Replacements in an antibody Fv against Sigma-70 region 2 from Sphingobacterium nematocida

The target is Sigma-70 region 2 from Sphingobacterium nematocida: MIVKTNMPTTIDTYWDKFLNGDKFAFEQIYRSLVPQLYEYGMRHYKDETLVRDAIQDVFVKFWESRAKLKNITSPKHYLLVAMKKRP

The starting antibody, heavy-chain then light-chain variable domain, each numbered sequentially from its first residue: VH: QVQLQESGPGLVKPSETLSLTCTVSGGSISFYYLSWIRQPPGKGLEWIGYIFLGAITIYNPSLKSRVTISVDTAKNQFSLNLNSVTAADTAVYYCAREPFELFIPIFGADDGHVWGQGTPVTVSS VL: DIVMTQSPLSLPVTPGEPASMSCRSSQSLLYDDDYTLLDWYLQKPGQSPQLLIYLASNRFSGVSDRFSGSGSGTNFTLKISRVEAEDVGVYYCMQHFQNSDTFGPGTKVDIK

Predicted structure:
């Protein structure tokens, strides 16, 4: 695998393993993205319980859909869009 | 401060389903790995499986066809069902909570890794 | 699947002296050159297991600095710098390199 970025992110490092169902890779990607999703959620919901539920739900779907995600360019953007679409 | 307590029948007949519940008190089950582990008499520890983020399950491949782990968020509980038991399933069963802790800060007394005290289960006719 | 072995299976110890035990895995537990996915647990007599060391060398919160873990790849060591009576029990290593976790068979530590 050739890494093409000047500064590979945690997501770049663990992406292929995540797609293949690797739990530890998923943990690292989760940990790298949660602060941004939390910041977004708190600005919009103002309720930590709702934000935590939203983050949990979108990451469950992220895991379940991983076979379909190999061509996305921004996992962060994907998850932010998923949070916006929640009722 | 966080405590886990296993509950369920101590005796199960062969071919029936073993059902256990772990009740978590003094802490959350959100954003943790919620695990079941067993220990046959006089033997070592065997991981059964875990559930995390309330829905993602990973099971020991040798048990996967017979195991279901689920969460009841309203009761702050998670459960184990093991189908079609045999004498080989006789063991002490432990539940455990392990941190997924980037999101939840560690409180002084809450270390994140907490095991229940274990509940013995015998499979016998 | 990853096979975990431990030696010795029985380790008689003398209070005040150092003790050492080994764990081996059938394949490397070094994840992407960054993390060694190996933990150590202690099960004291009549108790449930408790985490001692995570990621090969990190002491869990509240664990005495008498305990240290080391190793990489397939070879791991747990050391107790000065054994105390409360250290009696069975020590398990555990891999979480694969999605499914695997415990070693345990090293039973007893006072001589």
């Amino acid at each position: 695998m050739i890494v093409k970025t000047n500064m590979p992110t945690t997501i770049d490092t663990y992406w292929d393993k995540f797609l293949n169902g690797d739990k530890f890779a998923f943990e690292q990607i989760y940990r790298s993205l949660v602060p941004q999703l939390y910041e977004y959620g708190m600005r919009h919901y103002k309720d930590e319980t709702l934000v935590r539920d939203a983050i949990q739900d979108v990451f469950v779907k992220f895991w379940e859909s991983r076979a379909k995600l190999k061509n996305i360019t921004s996992p962060k953007h994907y998850l932010l869009v998923a949070m916006k679409k929640r009722p | 401060q966080v405590q886990l307590q296993e509950s369920g029948p101590g005796l199960v007949k062969p071919s029936e389903t073993l059902s256990l519940t772990c009740t978590v008190s003094g802490g959350s089950i959100s954003f943790y790995y919620l695990s079941w582990i067993r220990q046959p008499p006089g033997k070592g520890l065997e991981w059964i499986g875990y559930i995390f983020l309330g829905a993602i399950t990973i099971y020991n491949p040798s048990l996967k066809s017979r195991v279901t782990i689920s969460v009841d968020t309203a009761k702050n509980q998670f459960s184990l069902n093991l189908n079609s038991v045999t004498a080989a399933d006789t063991a002490v069963y432990y539940c455990a909570r392990e941190p997924f802790e980037l999101f939840i800060p560690i409180f002084g007394a809450d270390d994140g890794h907490v095991w229940g005290q274990g509940t013995p289960v015998t499979v016998s006719s | 699947d990853i096979v975990m072995t431990q030696s010795p299976l029985s380790l008689p110890v003398t209070p005040g002296e150092p003790a050492s035990m080994s764990c081996r895995s059938s394949q490397s537990l070094l994840y992407d050159d960054d993390y060694t996915l190996l933990d150590w647990y202690l099960q004291k007599p009549g108790q449930s297991p408790q985490l001692l060391i995570y990621l090969a060398s990190n002491r869990f919160s509240g664990v005495s600095d008498r305990f240290s873990g080391s190793g990489s790849g397939t070879n791991f060591t747990l050391k107790i710098s000065r054994v105390e009576a409360e250290d009696v029990g069975v020590y398990y290593c555990m891999q979480h390199f694969q999605n499914s976790d695997t415990f070693g068979p345990g090293t039973k530590v007893d006072i001589k």

Everything below is computed: the structures are models, and a score taken from a predicted interface, not a binding assay, decided how each design ranked.

The first round tested light-chain Y31R in CDR-L1. The original tyrosine packed against target Y14, K17, D22 and F24, and its side chain hydrogen-bonded to D22 and to the backbone of A25. Y31R likely disfavors complex formation, so the starting antibody remained the working design. The model gave no trustworthy placement for the arginine, so its contacts can't be read. A plausible reason is the loss of an aromatic ring that also carried a hydroxyl.

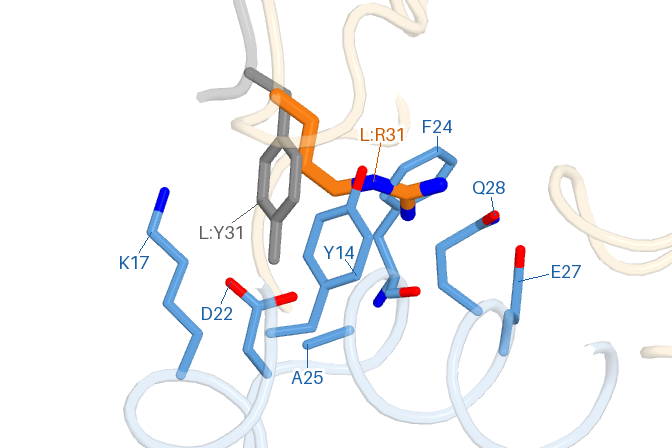
Light-chain Y31R laid onto the earlier design's pose, with the old side chain in gray, the new one in orange and target residues Y14, K17, D22, F24, A25, E27 and Q28 in blue. Dashes in these pictures mark polar contacts in a single prediction; the text counts only contacts that most of the models share.

The next round paired heavy-chain Y50M in CDR-H2 with light-chain L37Y in CDR-L1. Y50 packed on target K23 and hydrogen-bonded to it, while L37 packed on target F24. The Y50M + L37Y variant's affinity for the target is estimated to be lower than that of the working design, which stayed in place. Neither new side chain could be placed reliably. Methionine can't replace tyrosine's hydrogen bond to K23, which may have contributed, but the pair was not separated.

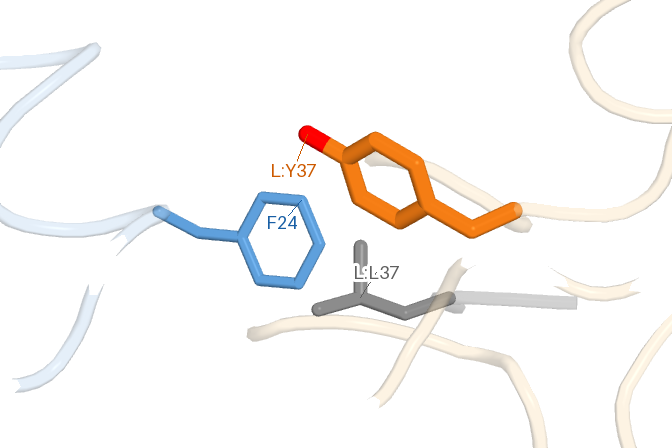
Light-chain L37Y beside target F24.

Two CDR-H3 positions came next, heavy-chain L102G + F103G. L102 only grazed target R31, and F103 had no lasting contact with the target. Computationally, the binder carrying L102G + F103G bound comparably to the working design, and the replacements were not carried forward. G102 brushed target E27 and G103 touched nothing consistently. The likely reading is that neither original side chain was contributing much in this pose.

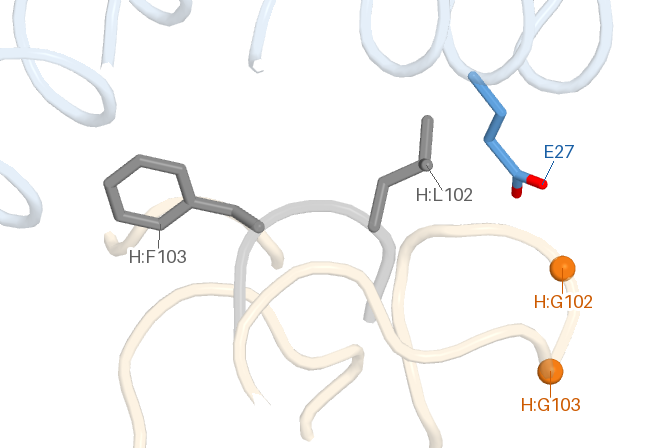
Heavy-chain L102G and F103G, with the old binder laid onto the new pose, near target E27.

A broader round combined heavy-chain L53Y in CDR-H2, heavy-chain L102R in CDR-H3, and light-chain Y31M + L37V in CDR-L1. L53 packed on target F26, Q56, F59 and V60, with its backbone hydrogen-bonded to Q56. L102 grazed target R31, light-chain Y31 made the contacts already described, and L37 packed on target F24. The combination likely disfavors complex formation, and strongly; the working design was unchanged. No dependable pose emerged for any of the four. Methionine lacks tyrosine's ring and hydroxyl, which may be part of the problem, but the loss can't be divided among the replacements.

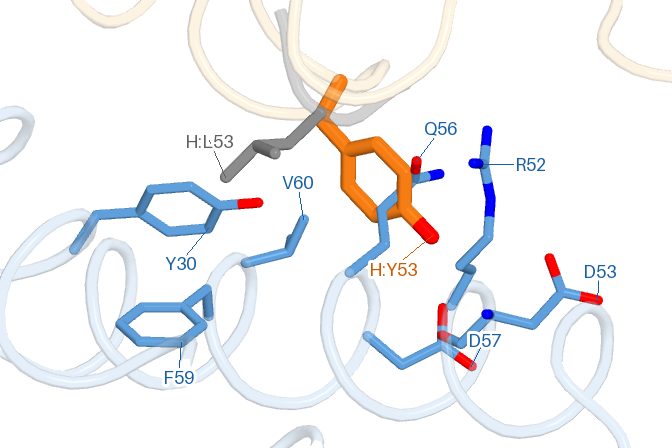
Heavy-chain L53Y laid onto the earlier design's pose, with target Y30, R52, D53, Q56, D57, F59 and V60.

Attention then moved to CDR-H1, with heavy-chain S28Q + F31I. S28 lightly touched target R52, and F31 packed on target Y30, R52 and I55. The S28Q + F31I variant's affinity for the target is estimated to be close to that of the working design, which was kept. Q28 still only skimmed R52, and I31 packed on Y30, R52 and Q56. Elsewhere, light-chain Y31 lost its hydrogen bond to the backbone of A25. Isoleucine is also hydrophobic, which probably explains why much of the packing survived.

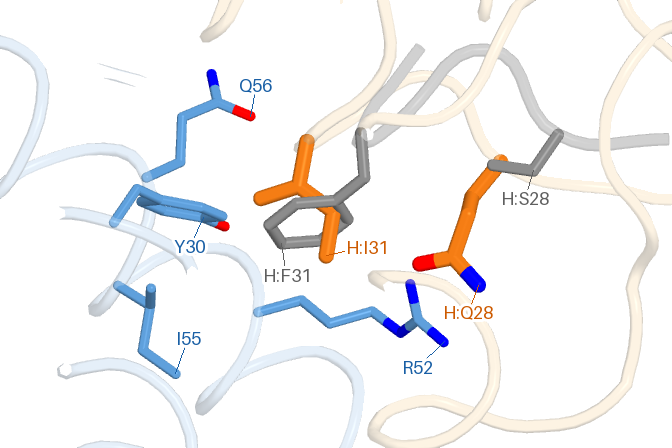
Heavy-chain F31I and S28Q near target Y30, R52, I55 and Q56.

The following round joined heavy-chain F103K in CDR-H3 to light-chain Y35N in CDR-L1. F103 had no steady target contact; Y35 packed on target F24. Computationally, the binder carrying F103K + Y35N bound favorably compared with the working design, and it became the new one. K103 still made no steady contact. N35 kept its packing on F24 and added a hydrogen bond to target Y14, as did the neighboring light-chain D32. A polar asparagine probably suits the tyrosine's hydroxyl, although the two replacements were only tested together.

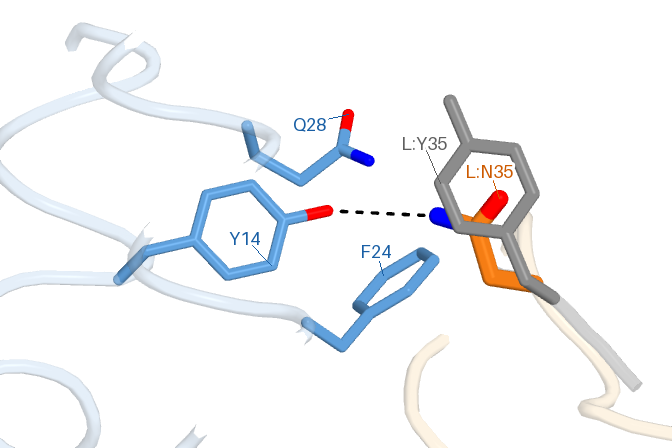
Light-chain Y35N with target Y14, F24 and Q28.

From that design, four heavy-chain replacements were made at once: S30R + Y33F in CDR-H1 and P99T + F100T in CDR-H3. S30 lightly touched target R52 and Q56. Y33 packed on target K23 and E27 and hydrogen-bonded to E27. P99 had no steady contact, and F100 packed on target F26, E27 and Y30. The set likely favors complex formation, and it was carried forward. R30 formed a salt bridge with target D53, hydrogen-bonded to Q56 and packed on R52 despite the matching charge. F33 kept its packing but lost the hydrogen bond, T99 brushed E27, and T100's backbone hydrogen-bonded to target R31. Heavy-chain F52 gained packing on Y30, while F31 lost Y30 and L53 lost F26. Arginine's attraction to D53 is a reasonable partial explanation, but no single replacement can be credited.

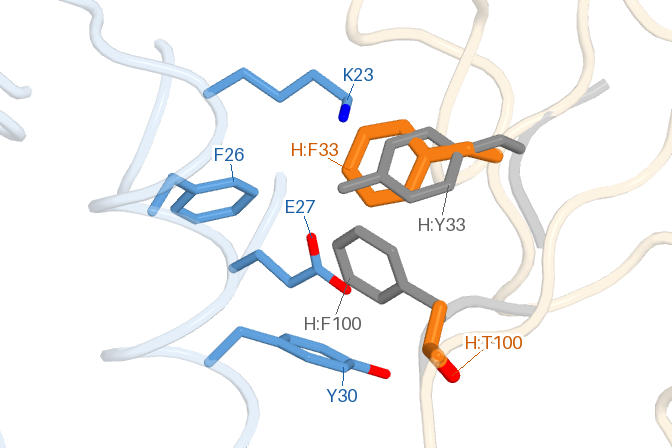
Heavy-chain Y33F and F100T near target K23, F26, E27 and Y30.

Heavy-chain I58V in CDR-H2 was tested alone. I58 packed on target K23. The I58V variant's affinity for the target is estimated to be lower than that of the working design, which was retained. V58 had no steady contact with the target. Heavy-chain F31 gained packing on Y30 and I55, and Y50 gained a hydrogen bond to K23, but R30 lost its hydrogen bond to Q56. Valine is smaller than isoleucine and probably fell short of the lysine.

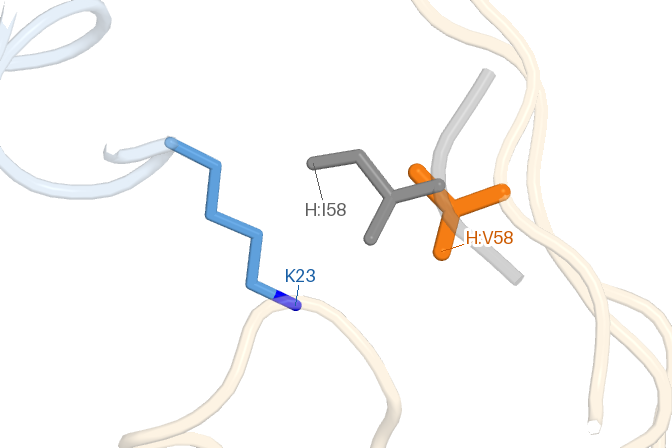
Heavy-chain I58V beside target K23.

The next heavy-chain set was F33Y in CDR-H1, L53F in CDR-H2, and T100F + I106P in CDR-H3. F33 packed on target K23 and E27; L53 packed on Q56 and V60, with a backbone hydrogen bond to Q56; T100 had its backbone hydrogen bond to R31; and I106 packed on Y38, E48 and R52. Computationally, the binder carrying these four bound unfavorably compared with the working design, by a wide margin, and was set aside. Y33 recovered the hydrogen bond to E27, and F53 packed on F26, Y30, F59 and V60 but lost the backbone bond to Q56. F100 barely met E27, and P106 kept only Y38. R30 also lost its packing on R52 and its hydrogen bond to Q56. The bulkier F53 may have disturbed its surroundings, though the contacts don't isolate a cause.

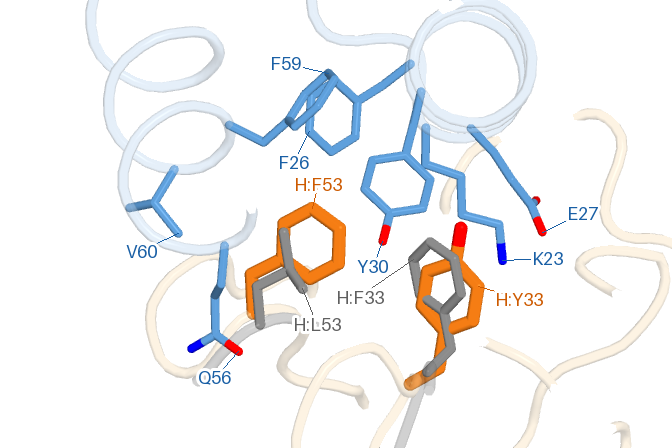
Heavy-chain L53F and F33Y with target K23, F26, E27, Y30, Q56, F59 and V60.

Heavy-chain F52Y in CDR-H2 was then combined with light-chain N99S in CDR-L3. F52 packed on target F26 and Y30. N99 packed on target K23, and its side chain hydrogen-bonded to the backbone of G21 and K23. F52Y + N99S likely disfavors complex formation, and the working design stood. Y52 kept F26 but not Y30, and S99 made only slight contact with K23. Heavy-chain R30 again lost its hydrogen bond to Q56, although Y50 gained one to K23. Serine's shorter side chain probably couldn't replace asparagine's hydrogen bonds, but F52Y may have contributed too.

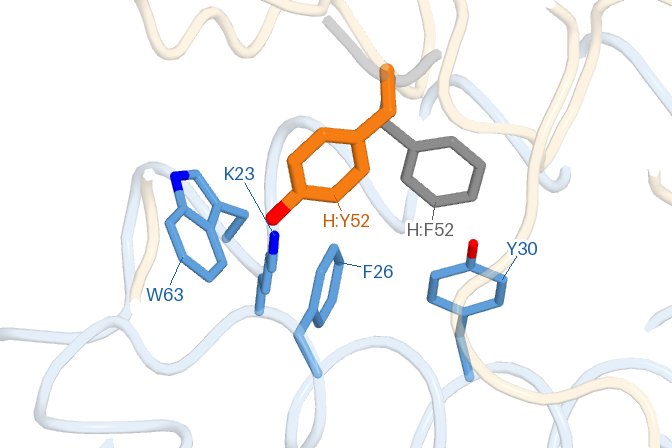
Heavy-chain F52Y near target K23, F26, Y30 and W63.

Another four-part round used heavy-chain R30K (CDR-H1), A55I (CDR-H2) and E98K (CDR-H3) with light-chain Y31R (CDR-L1). R30 had its salt bridge to target D53, its hydrogen bond to Q56 and its packing on R52. A55 packed on V60, E98 had no steady contact, and light-chain Y31 packed on Y14, K17, D22 and F24 and hydrogen-bonded to D22. This variant's affinity for the target is estimated to be lower than that of the working design, which was kept. The whole pose shifted. K30 packed only on Q56, I55 reached V60 and W63, and K98 still touched nothing steadily. The light-chain arginine ended up near target R31, where like charges probably repel, and the tyrosine's contacts were gone. The separate contributions remain unknown.

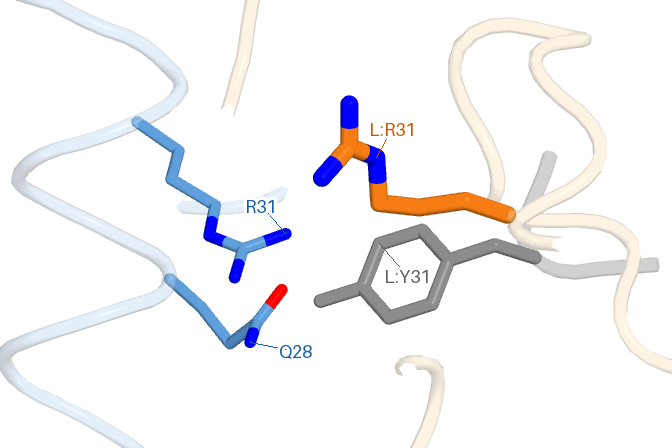
Light-chain Y31R, with the old binder laid onto the new pose, near target Q28 and R31.

Next came heavy-chain L53S + I56F in CDR-H2, with light-chain Y31P in CDR-L1 and L55I in CDR-L2. L53 packed on target Q56 and V60 and held its backbone bond to Q56; I56 packed on F26 and W63; light-chain Y31 was in its usual contacts; and L55 just reached F24. Computationally, the binder carrying these replacements bound far less favorably than the working design, which did not change. None of the new side chains had a reliable position. Proline offers neither tyrosine's aromatic ring nor its hydroxyl, a likely but unseparated contribution.

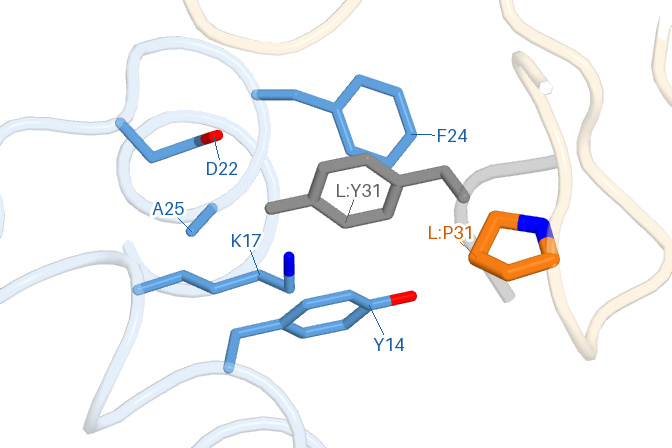
Light-chain Y31P laid onto the earlier design's pose, with target Y14, K17, D22, F24 and A25.

Heavy-chain T100L in CDR-H3 was a single replacement. T100 contributed a backbone hydrogen bond to target R31. T100L likely disfavors complex formation, so threonine stayed. L100 kept that backbone bond and packed on E27, Y30 and R31. Light-chain D101 also gained a salt bridge with K23, but heavy-chain R30 lost its packing on R52 and its hydrogen bond to Q56. The added local contacts don't explain the poorer result; the lost polar contact at R30 may.

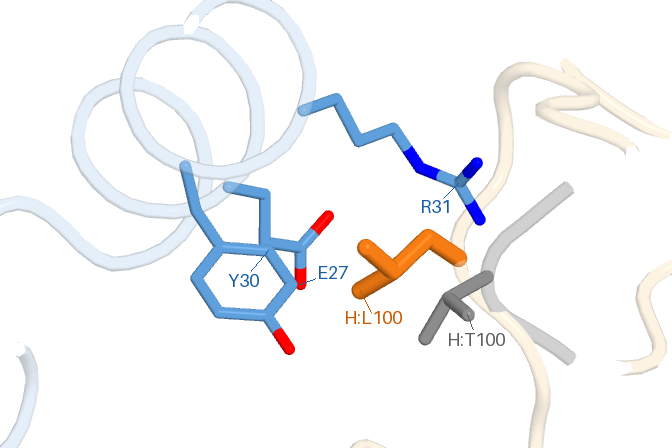
Heavy-chain T100L with target E27, Y30 and R31.

Heavy-chain I106P in CDR-H3 was now tried by itself. I106 packed on target Y38, E48 and R52. The I106P variant's affinity for the target is estimated to be higher than that of the working design, and it took over that role. P106 packed on the same three residues. The gains lay elsewhere: heavy-chain E98 formed a salt bridge with target K23, I56 added V60, and light-chain N35 hydrogen-bonded to Y14. The opposite charges of E98 and K23 may account for part of the benefit.

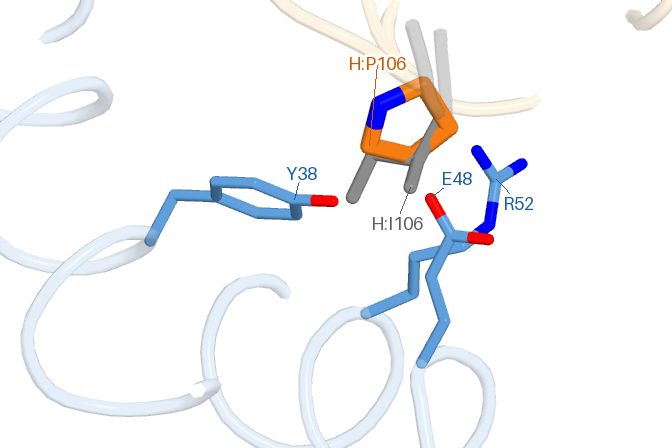
Heavy-chain I106P with target Y38, E48 and R52.

A further round combined heavy-chain L53F + G54P in CDR-H2, heavy-chain P105S in CDR-H3 and light-chain N99G in CDR-L3. L53 packed on Q56 and V60 with its backbone bond to Q56, G54 grazed Q56, and P105 grazed Y38. N99 packed on D22 and hydrogen-bonded to the backbone of G21 and K23. Computationally, the binder carrying all four bound much less favorably than the working design, which was left as it was. No position could be trusted for the new residues. Glycine has no side chain with which to keep N99's hydrogen bonds, a likely factor among several.

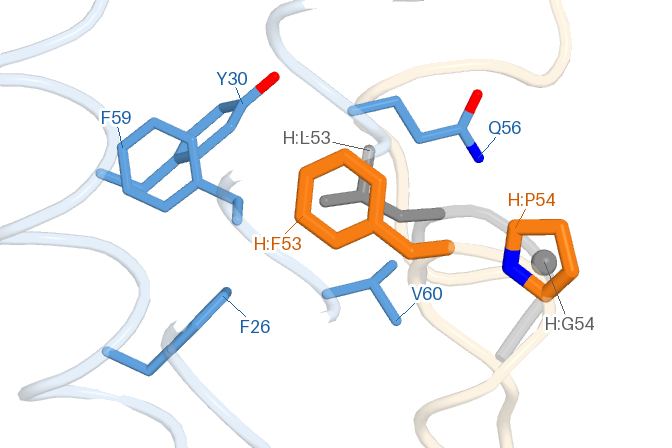
Heavy-chain L53F and G54P near target F26, Y30, Q56, F59 and V60.

The best design overall was therefore the one completed by I106P. It carried heavy-chain S30R, Y33F, P99T, F100T, F103K and I106P with light-chain Y35N, and it was predicted to be far better than the start, with moderate confidence in its interface.

Final antibody, heavy-chain then light-chain variable domain: VH: QVQLQESGPGLVKPSETLSLTCTVSGGSIRFYFLSWIRQPPGKGLEWIGYIFLGAITIYNPSLKSRVTISVDTAKNQFSLNLNSVTAADTAVYYCARETTELKIPPFGADDGHVWGQGTPVTVSS VL: DIVMTQSPLSLPVTPGEPASMSCRSSQSLLYDDDNTLLDWYLQKPGQSPQLLIYLASNRFSGVSDRFSGSGSGTNFTLKISRVEAEDVGVYYCMQHFQNSDTFGPGTKVDIK

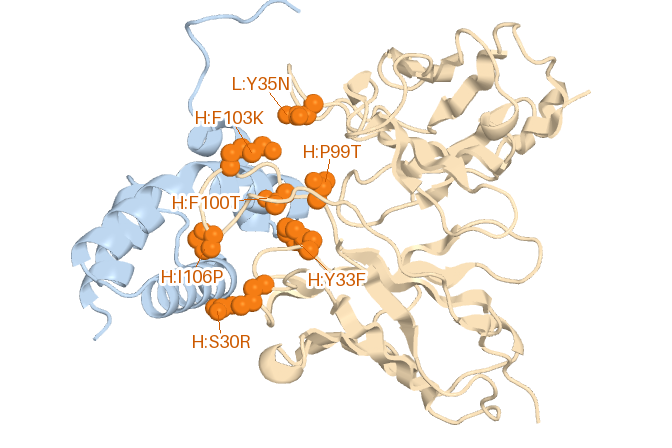
The whole final complex, with the target in pale blue, the binder in pale orange and the side chains that differ from the start shown as orange spheres.

The predictions favor a binder that meets this target with hydrophobic packing framed by well-placed polar groups. On the heavy chain, F52, L53, A55 and I56 cover the patch formed by target F26, Y30, V60 and W63. Leucine looks best at 53: tyrosine, phenylalanine and serine there appeared only in much poorer designs, though always with other replacements. Isoleucine at 58 has firmer support, since valine alone was worse. Position 31 needs a hydrophobic residue, but isoleucine did about as well as phenylalanine in the starting context.

Target K23 is met by heavy-chain F33, Y50 and I58 and, in the final model, by the acidic E98. Arginine at heavy-chain 30 suits target D53 and Q56, although its benefit was never isolated. At heavy-chain 100, threonine is favored over leucine, and at 106 proline over isoleucine, both from single replacements.

On the light chain, Y31 is the clearest requirement. Arginine alone was worse, and arginine, methionine and proline also appeared in losing combinations, so an aromatic residue with a hydroxyl is the safest choice there. N99 appears valuable for its hydrogen bonds to the target's backbone, and N35 for reaching Y14, but both were tested only alongside other changes. What to avoid is a positive charge at light-chain 31, a shortened side chain at heavy-chain 58, and extra bulk that adds local contacts while polar ones are lost elsewhere.